A binder for the bacterial transcriptional repressor NrdR has to cover a largely helical surface where nonpolar side chains lie among polar and charged ones. Burying nonpolar surface generally pays, stripping water from a charge generally costs, and the binder must balance the two within the shapes its own fold allows.

Target sequence: MHCPICQLTDTKVIDSRLMPEGFSVRRRRKCEGCDNRFTTYEKIQIQMPAVLKHDGRRESYNREKILSGLKKASQKRPVSTEDLETLMEKVEKHMLEHFPKEVPSNVIGELTMKELLHLDPVAYTRFASFYWDYKDIEGFVSSLLKNLTASKGVEREQLQQ

Starting design, a 72-residue helical minibinder: PSPADRARIAELEAQLRRHKKRLLTLVAQIYELIQSGDESPAGRAEMKRLDDQVDETFQIAADIKAEIARLQ

The predicted pose of the binder on its target:
Amino acid sequence: MHCPICQLTDTKVIDSRLMPEGFSVRRRRKCEGCDNRFTTYEKIQIQMPAVLKHDGRRESYNREKILSGLKKASQKRPVSTEDLETLMEKVEKHMLEHFPKEVPSNVIGELTMKELLHLDPVAYTRFASFYWDYKDIEGFVSSLLKNLTASKGVEREQLQQ
Amino acid sequence: PSPADRARIAELEAQLRRHKKRLLTLVAQIYELIQSGDESPAGRAEMKRLDDQVDETFQIAADIKAEIARLQ
């Protein structure tokens, strides 16, 4: 690491601390050339997939946009901030595991709704009513019901039959 | 389409949104019933009732979508 004052590369770490969140390291450094002391932070860089919109546009993943919608949907519900953060971590883990480069926006919505259903069904209904494009809802509903009833051994009949 | 057809399509689209919202509500009710573990005759009757309402709501939505397609 170059000294910010004299630009010599002869700098030494004199203290290191893992920050409380566990994802960054604070280092105190000293330049052996000019005795200047400075602080650096090292962070894990997690590359989230790009979001593929229905019209083919790509945009950056925006965690705060989704979290804001979840907070709105869960107003006056017994759902804590920690519950929503845990939900987001599960969705993001699935995205990283199955969609390393890009993720369709409807997949993000489906994952979020599946987790929200487990957490609070009323918040789930509110979130879906305000934040989901309804053109895909029948396929999602059919798939979710099939999975729910299959896990309980209940045979699910479809309109198509 | 004529101005009358566009007004009818808008009304049908509003109806379709209401039925799609009902499907989401029915899913939540079915999920809660499954999580309760109620395997009594009353619980099985309620599951069938909810399942029948899902099928009915799907049929209504399909009919509305077909009518919208005819007007376009």

All structures and binding effects here come from computer modelling, and none is measured. Each variant is made from the best design so far, called the working design, and is compared with it.

## Variant 1: Y31Q and D55V

Making Y31Q in the binder's first helix and D55V in its second is predicted to be damaging. One edit trades an aromatic ring for a polar amide, and the other trades an acid for a small branched hydrocarbon. Neither this variant nor the start can be placed reliably on the target, so contacts cannot explain the result. The start remains the working design.

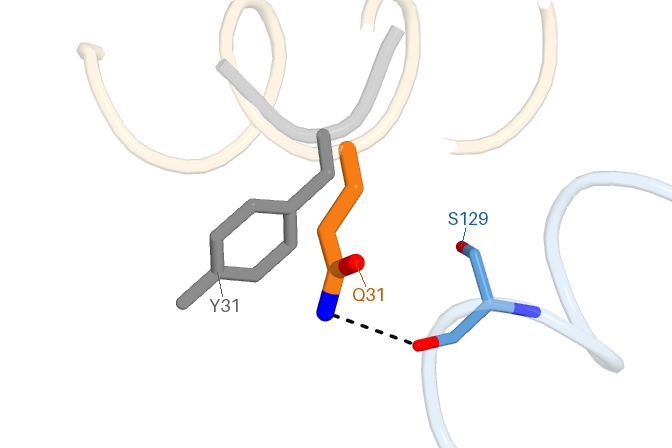
Y31Q is shown with the old binder laid onto the new pose, the old side chain in gray, the new one in orange and target Ser129 in blue. The close-ups each come from a single predicted structure, whose polar contacts are dashed; the text goes by what most predictions agree on, which may be fewer bonds.

## Variant 2: L24F and F58L

The pair L24F and F58L is computed to be unfavorable. In effect, a leucine in helix 1 and a phenylalanine in helix 2 exchange places, which moves bulk without changing composition. The binding geometry is still uncertain, and neither edit can be blamed individually. Both are dropped.

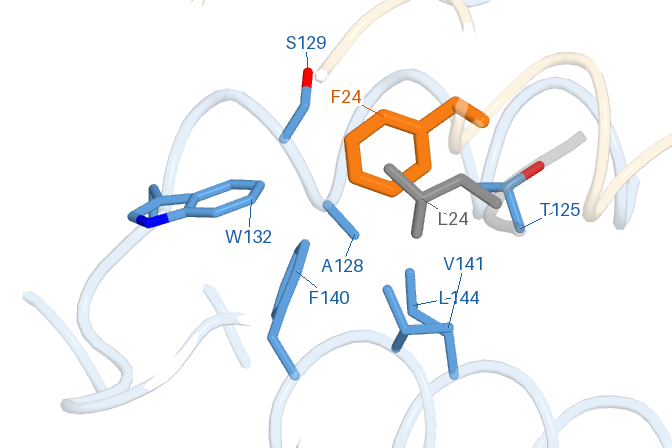
L24F is shown with target residues including Ala128, Trp132, Phe140 and Leu144.

## Variant 3: K21M and D51F

With K21M and D51F, the binder is predicted to bind far more tightly, and it now takes a well-defined position on the target. Met21, in helix 1, lies against target Ala128 and Ser129. Phe51, in helix 2, meets target Leu145, Thr149, Arg156 and Leu159.

Both edits replace a charge with a nonpolar side chain, which plausibly lets these patches be buried without the cost of dehydrating lysine or aspartate. Since they arrive together, the gain belongs to the pair. Both enter the working design.

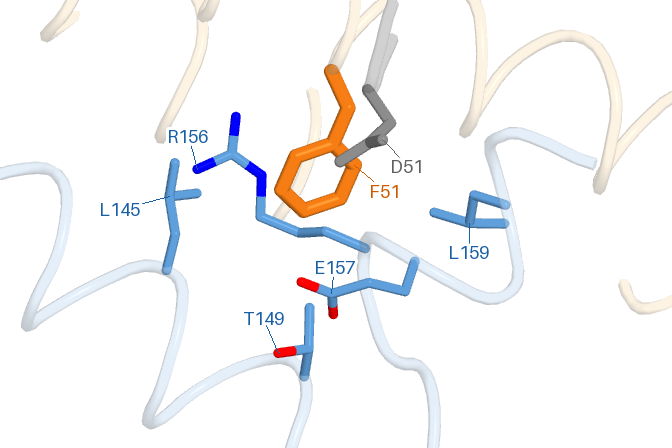
D51F is shown with target Leu145, Thr149, Arg156, Glu157 and Leu159.

## Variant 4: A61L

A61L, in helix 2, is predicted to be advantageous. Alanine only grazes target Glu138, whereas leucine reaches far enough to rest against it, and binder Leu23 gains a contact with target Val141. Glutamate has two methylene groups beneath its charged tip, so it can offer a nonpolar neighbor some useful surface. The edit is kept.

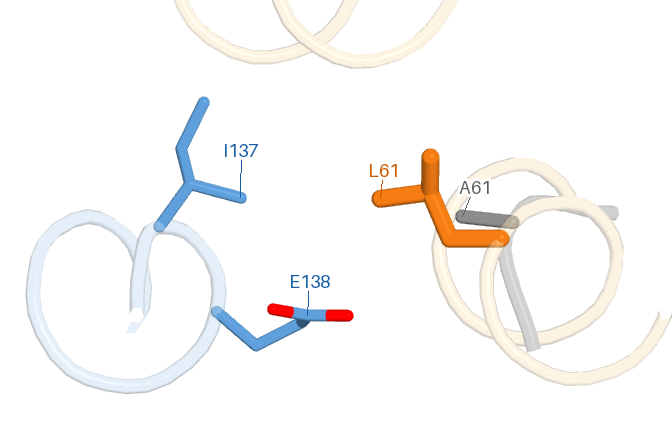
A61L is shown beside target Ile137 and Glu138.

## Variant 5: L61E

At the same position, L61E is computed to be strongly unfavorable. The new carboxylate sits close to that of target Glu138, so repulsion probably replaces packing. The disturbance extends to helix 1, where binder Leu23 loses target Val141, and Leu24 loses both its contact with target Phe140 and its backbone hydrogen bond to Tyr124. The working design retains Leu61.

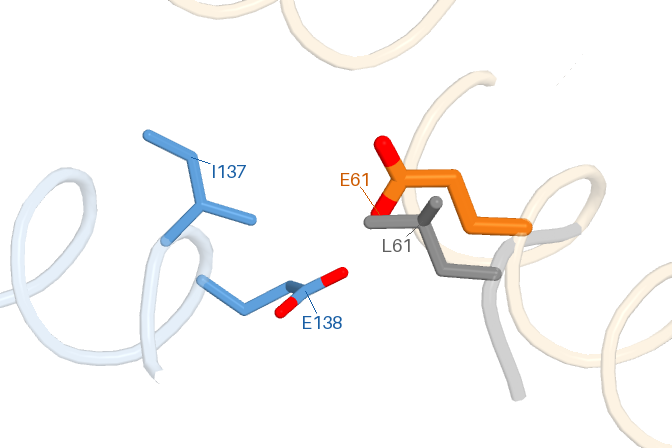
L61E is shown beside target Ile137 and Glu138.

## Variant 6: V27I

The variant carrying V27I in helix 1 is predicted to bind much more weakly. Valine and isoleucine touch the same target residues, Val141, Leu144 and Leu145, so the contacts alone do not explain the loss. One reasonable inference is that valine already fills the available space and an extra carbon crowds it. Val27 stays.

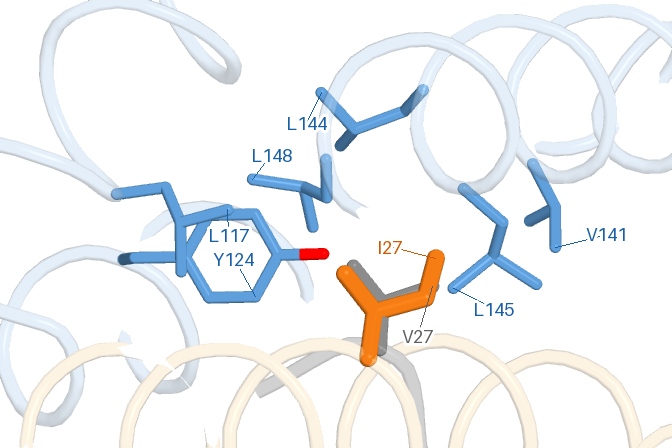
V27I is shown with target residues including Val141, Leu144 and Leu145.

## Variant 7: K20R and E32I

Together, the helix 1 edits K20R and E32I are computed to be favorable. Lys20 contacts target Tyr134 and Ile137 and donates a hydrogen bond to the Tyr134 backbone. Arg20 gives up Tyr134, keeps Ile137 and lies along target Glu138, forming a salt bridge. Ile32 touches target Pro121 as the glutamate does, and binder Lys48 picks up target Leu159.

The benefit could come from pairing opposite charges, from giving the proline ring a nonpolar partner, or from both. The two edits are carried forward.

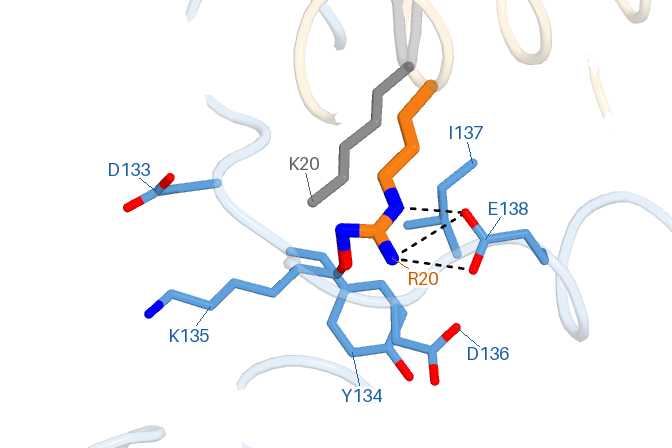
K20R is shown with the target stretch from Asp133 to Glu138.

## Variant 8: F51W and D55E

F51W with D55E, both in helix 2, is predicted to be tolerated, with no clear gain. Trp51 keeps target Leu145, Thr149 and Arg156 but loses Leu159, as does binder Lys48. Glu55 preserves the aspartate's salt bridge to target Arg156 and hydrogen bond to Gln160, and adds packing against that arginine. Binder Tyr31 also gains a hydrogen bond to the backbone of target His118. These gains and losses may offset each other, and the working design is unchanged.

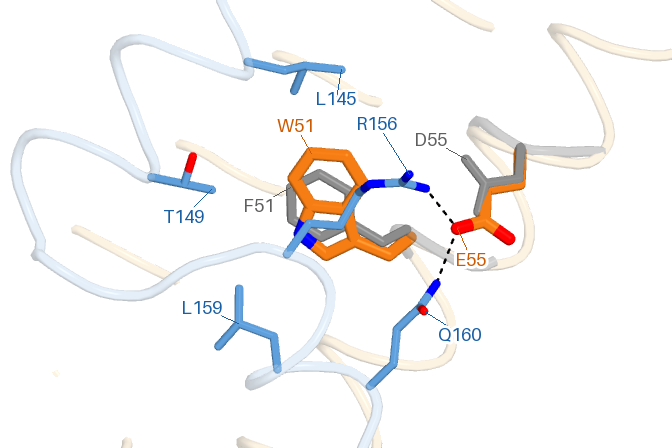
F51W and D55E are shown with target Leu145, Thr149, Arg156, Leu159 and Gln160.

## Variant 9: Y31F and L33I

Predicted binding is about the same after Y31F and L33I in helix 1. Phe31 covers the same target residues as tyrosine, namely Leu117, His118, Pro121 and Leu148, which suggests that the hydroxyl adds little to the ring's contribution. Binder position 33 makes no consistent contact with the target in either form. Neither edit is adopted.

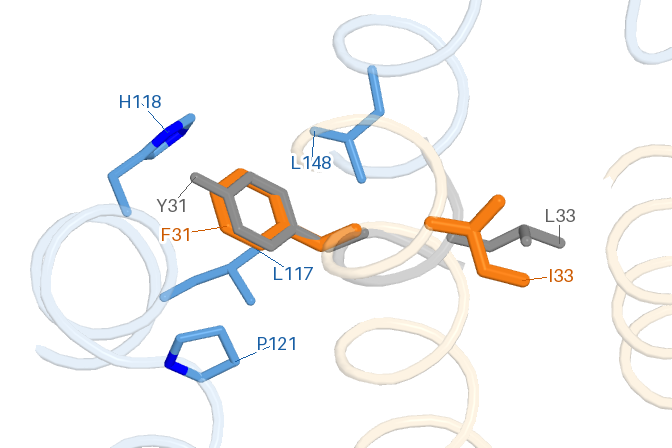
Y31F and L33I are shown with target Leu117, His118, Pro121 and Leu148.

## Variant 10: A28I and F58Y

Combining A28I in helix 1 with F58Y in helix 2 is predicted to be severely damaging. Ala28 rests on target Tyr124. The larger Ile28 also reaches target Pro121, while binder Tyr31 and Ile32 lose that proline and Leu24 loses its backbone hydrogen bond to Tyr124. Tyr58 stays against target Glu138, leaves Val141 and forms hydrogen bonds to the backbone of Glu138 and Ser142.

New contacts from binder Leu23 to target Glu138 and from binder Tyr31 to target His118 do not compensate. Bulk at position 28 may wedge helix 1 away from the surface, although this variant alone cannot separate the edits. Both are discarded.

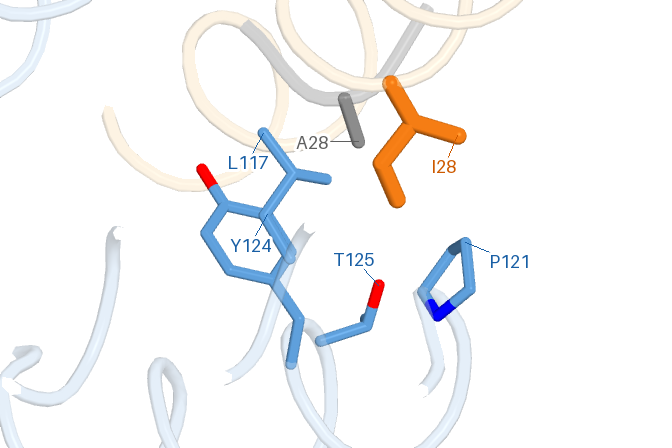
A28I is shown with target Leu117, Pro121, Tyr124 and Thr125.

## Variant 11: L23I and M47Q

A binder with L23I and M47Q is predicted to bind far more weakly. In helix 1, Leu23 spans target Ile137 and Val141, but Ile23 reaches only Val141, and binder Arg20 no longer packs against target Glu138. In helix 2, Gln47 gives up methionine's contact with target Leu159 and merely brushes Val154.

Isoleucine branches closer to the backbone than leucine, and glutamine is more polar than methionine, so either shape or polarity could be responsible. The working design takes neither edit.

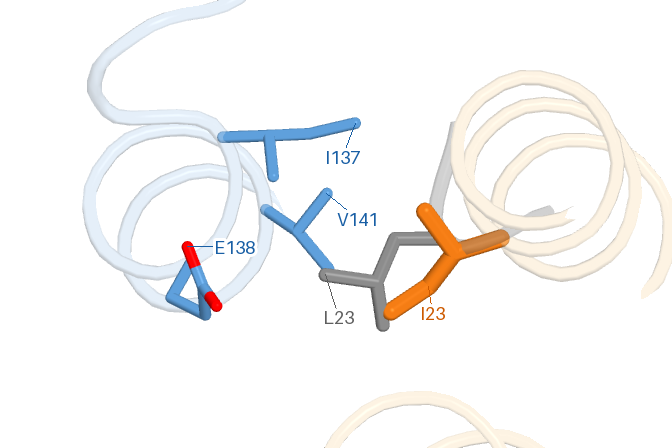
L23I is shown with target Ile137, Glu138 and Val141.

## Variant 12: K48Q

K48Q, in helix 2, is computed to be neutral. Lys48 lies against target Leu159 and Gln160, while glutamine finds no lasting partner. Binder Met47 and Phe51 also lose Leu159, and Arg20 loses its packing against target Glu138. That the outcome holds steady suggests these particular contacts contribute little. Lys48 is retained.

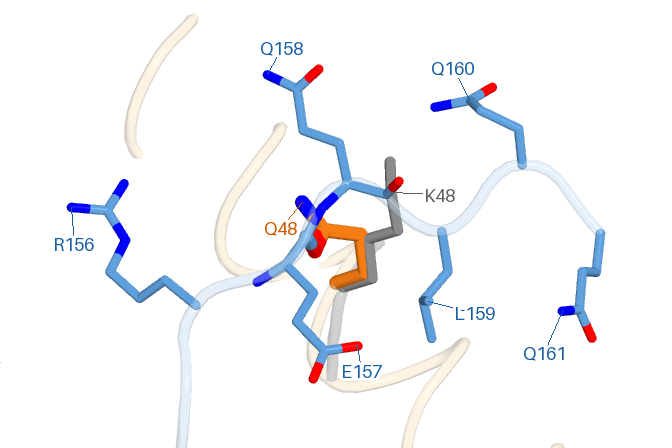
K48Q is shown with the target stretch from Arg156 to Gln161.

## Variant 13: M47Q and F58Y

The combination of M47Q and F58Y is predicted to be tolerated, leaving binding about level. Gln47 again loses target Leu159, and Tyr58 again trades Val141 for hydrogen bonds to the target backbone at Glu138 and Ser142. Binder Leu24, Lys48 and Asp55 lose their links to target Ile137, Leu159 and Gln160, respectively.

The edits are not kept, but they help interpret variants 10 and 11. Since these two cost little together, A28I and L23I become the likelier causes of those large losses, though neither is tested alone.

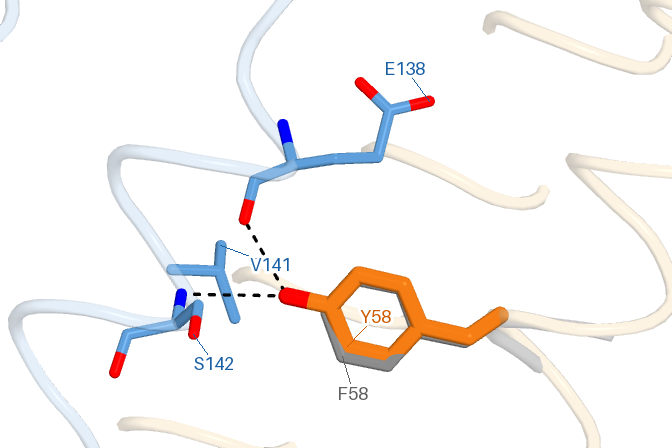
F58Y is shown with target Glu138, Val141 and Ser142.

## Variant 14: Q35R

Q35R, in helix 1, makes no appreciable difference to computed binding. Gln35 has no stable target contact, and the longer arginine only skims target His118 and Pro121. The position seems to lie at the rim, where the added charge forms no salt bridge. The working design keeps glutamine.

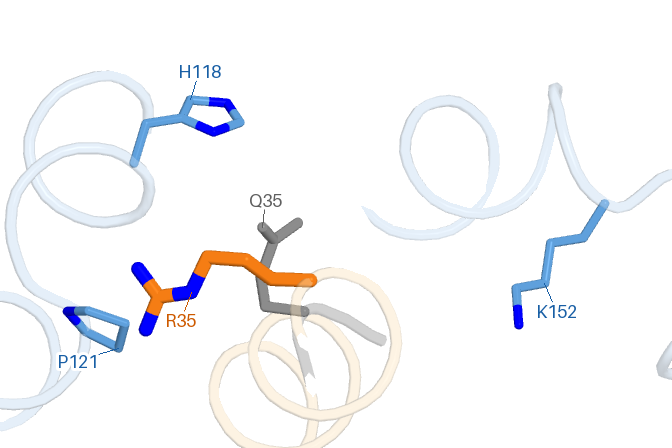
Q35R is shown with target His118, Pro121 and Lys152.

## Variant 15: V27I

V27I, now made in a design containing Arg20 and Ile32, is computed to be unfavorable. Ile27 adds target Leu117 to valine's partners Val141, Leu144 and Leu145, while binder Arg20 loses its packing against target Glu138. The penalty is milder than in variant 6 but again fits a tight space, where touching more residues need not mean fitting better. Val27 is kept.

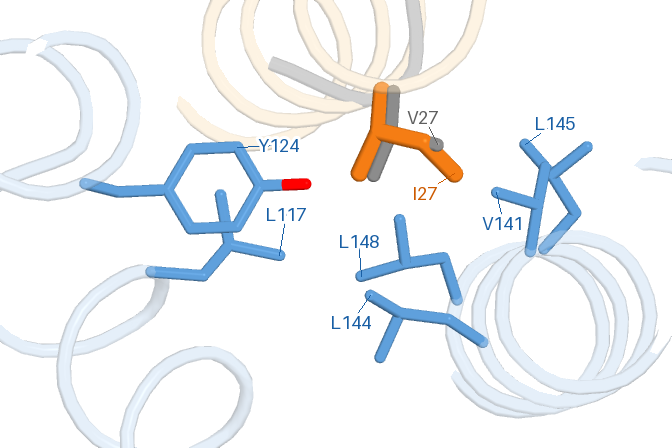
V27I is shown with target residues including Leu117, Val141, Leu144 and Leu145.

## Variant 16: R20E and F51L

R20E with F51L is predicted to be damaging. Glu20 still touches target Ile137 but loses the packing and salt bridge with Glu138, whose charge it now shares. Leu51 holds only target Leu159, giving up Leu145, Thr149 and Arg156. Charge reversal and reduced coverage are both plausible causes, and neither edit is carried forward.

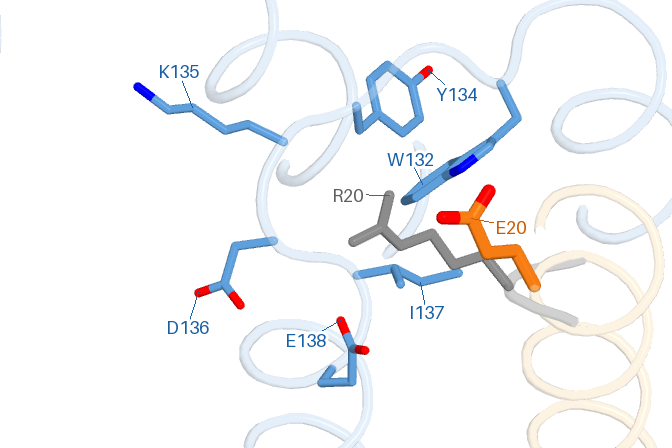
R20E is shown with target residues including Tyr134, Asp136, Ile137 and Glu138.

## The final design

The best design overall is variant 7, which carries K20R, K21M, E32I, D51F and A61L and is predicted to bind far more tightly than the start.

Final sequence: PSPADRARIAELEAQLRRHRMRLLTLVAQIYILIQSGDESPAGRAEMKRLFDQVDETFQILADIKAEIARLQ

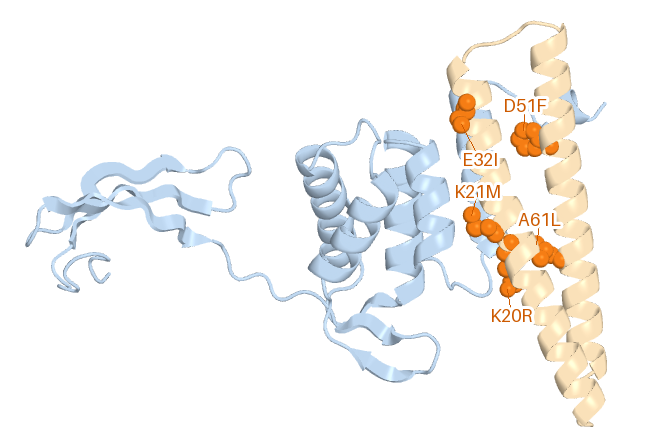
The whole final complex is shown with the target in pale blue, the binder in pale orange and the side chains that differ from the start as orange spheres.

## What NrdR wants from a binder

The predictions favor a closely fitted nonpolar face built from two helices. On helix 1, Leu23, Leu24, Val27 and Ala28 cover the target surface around Tyr124, Ile137, Phe140, Val141 and Leu144. They are flanked by nonpolar Met21 and Ile32 and by a ring at position 31, either tyrosine or phenylalanine. On helix 2, the favored designs have a large aromatic residue at 51 against target Leu145 and Thr149, another ring at 58, and leucine at 61. Their charges complement the target's, with Arg20 facing target Glu138 and an acid at 55 facing target Arg156. Binder positions 33, 35, 47 and 48 appear more forgiving.

The predictions argue most directly against an acid at binder position 61 and against enlarging Val27 to isoleucine. Evidence from paired edits also discourages an acid at 20, charges at 21 and 51, a smaller side chain at 51, bulk at 28 and isoleucine at 23. At the center of this interface, a side chain appears to need the matching size and branching as well as nonpolar character.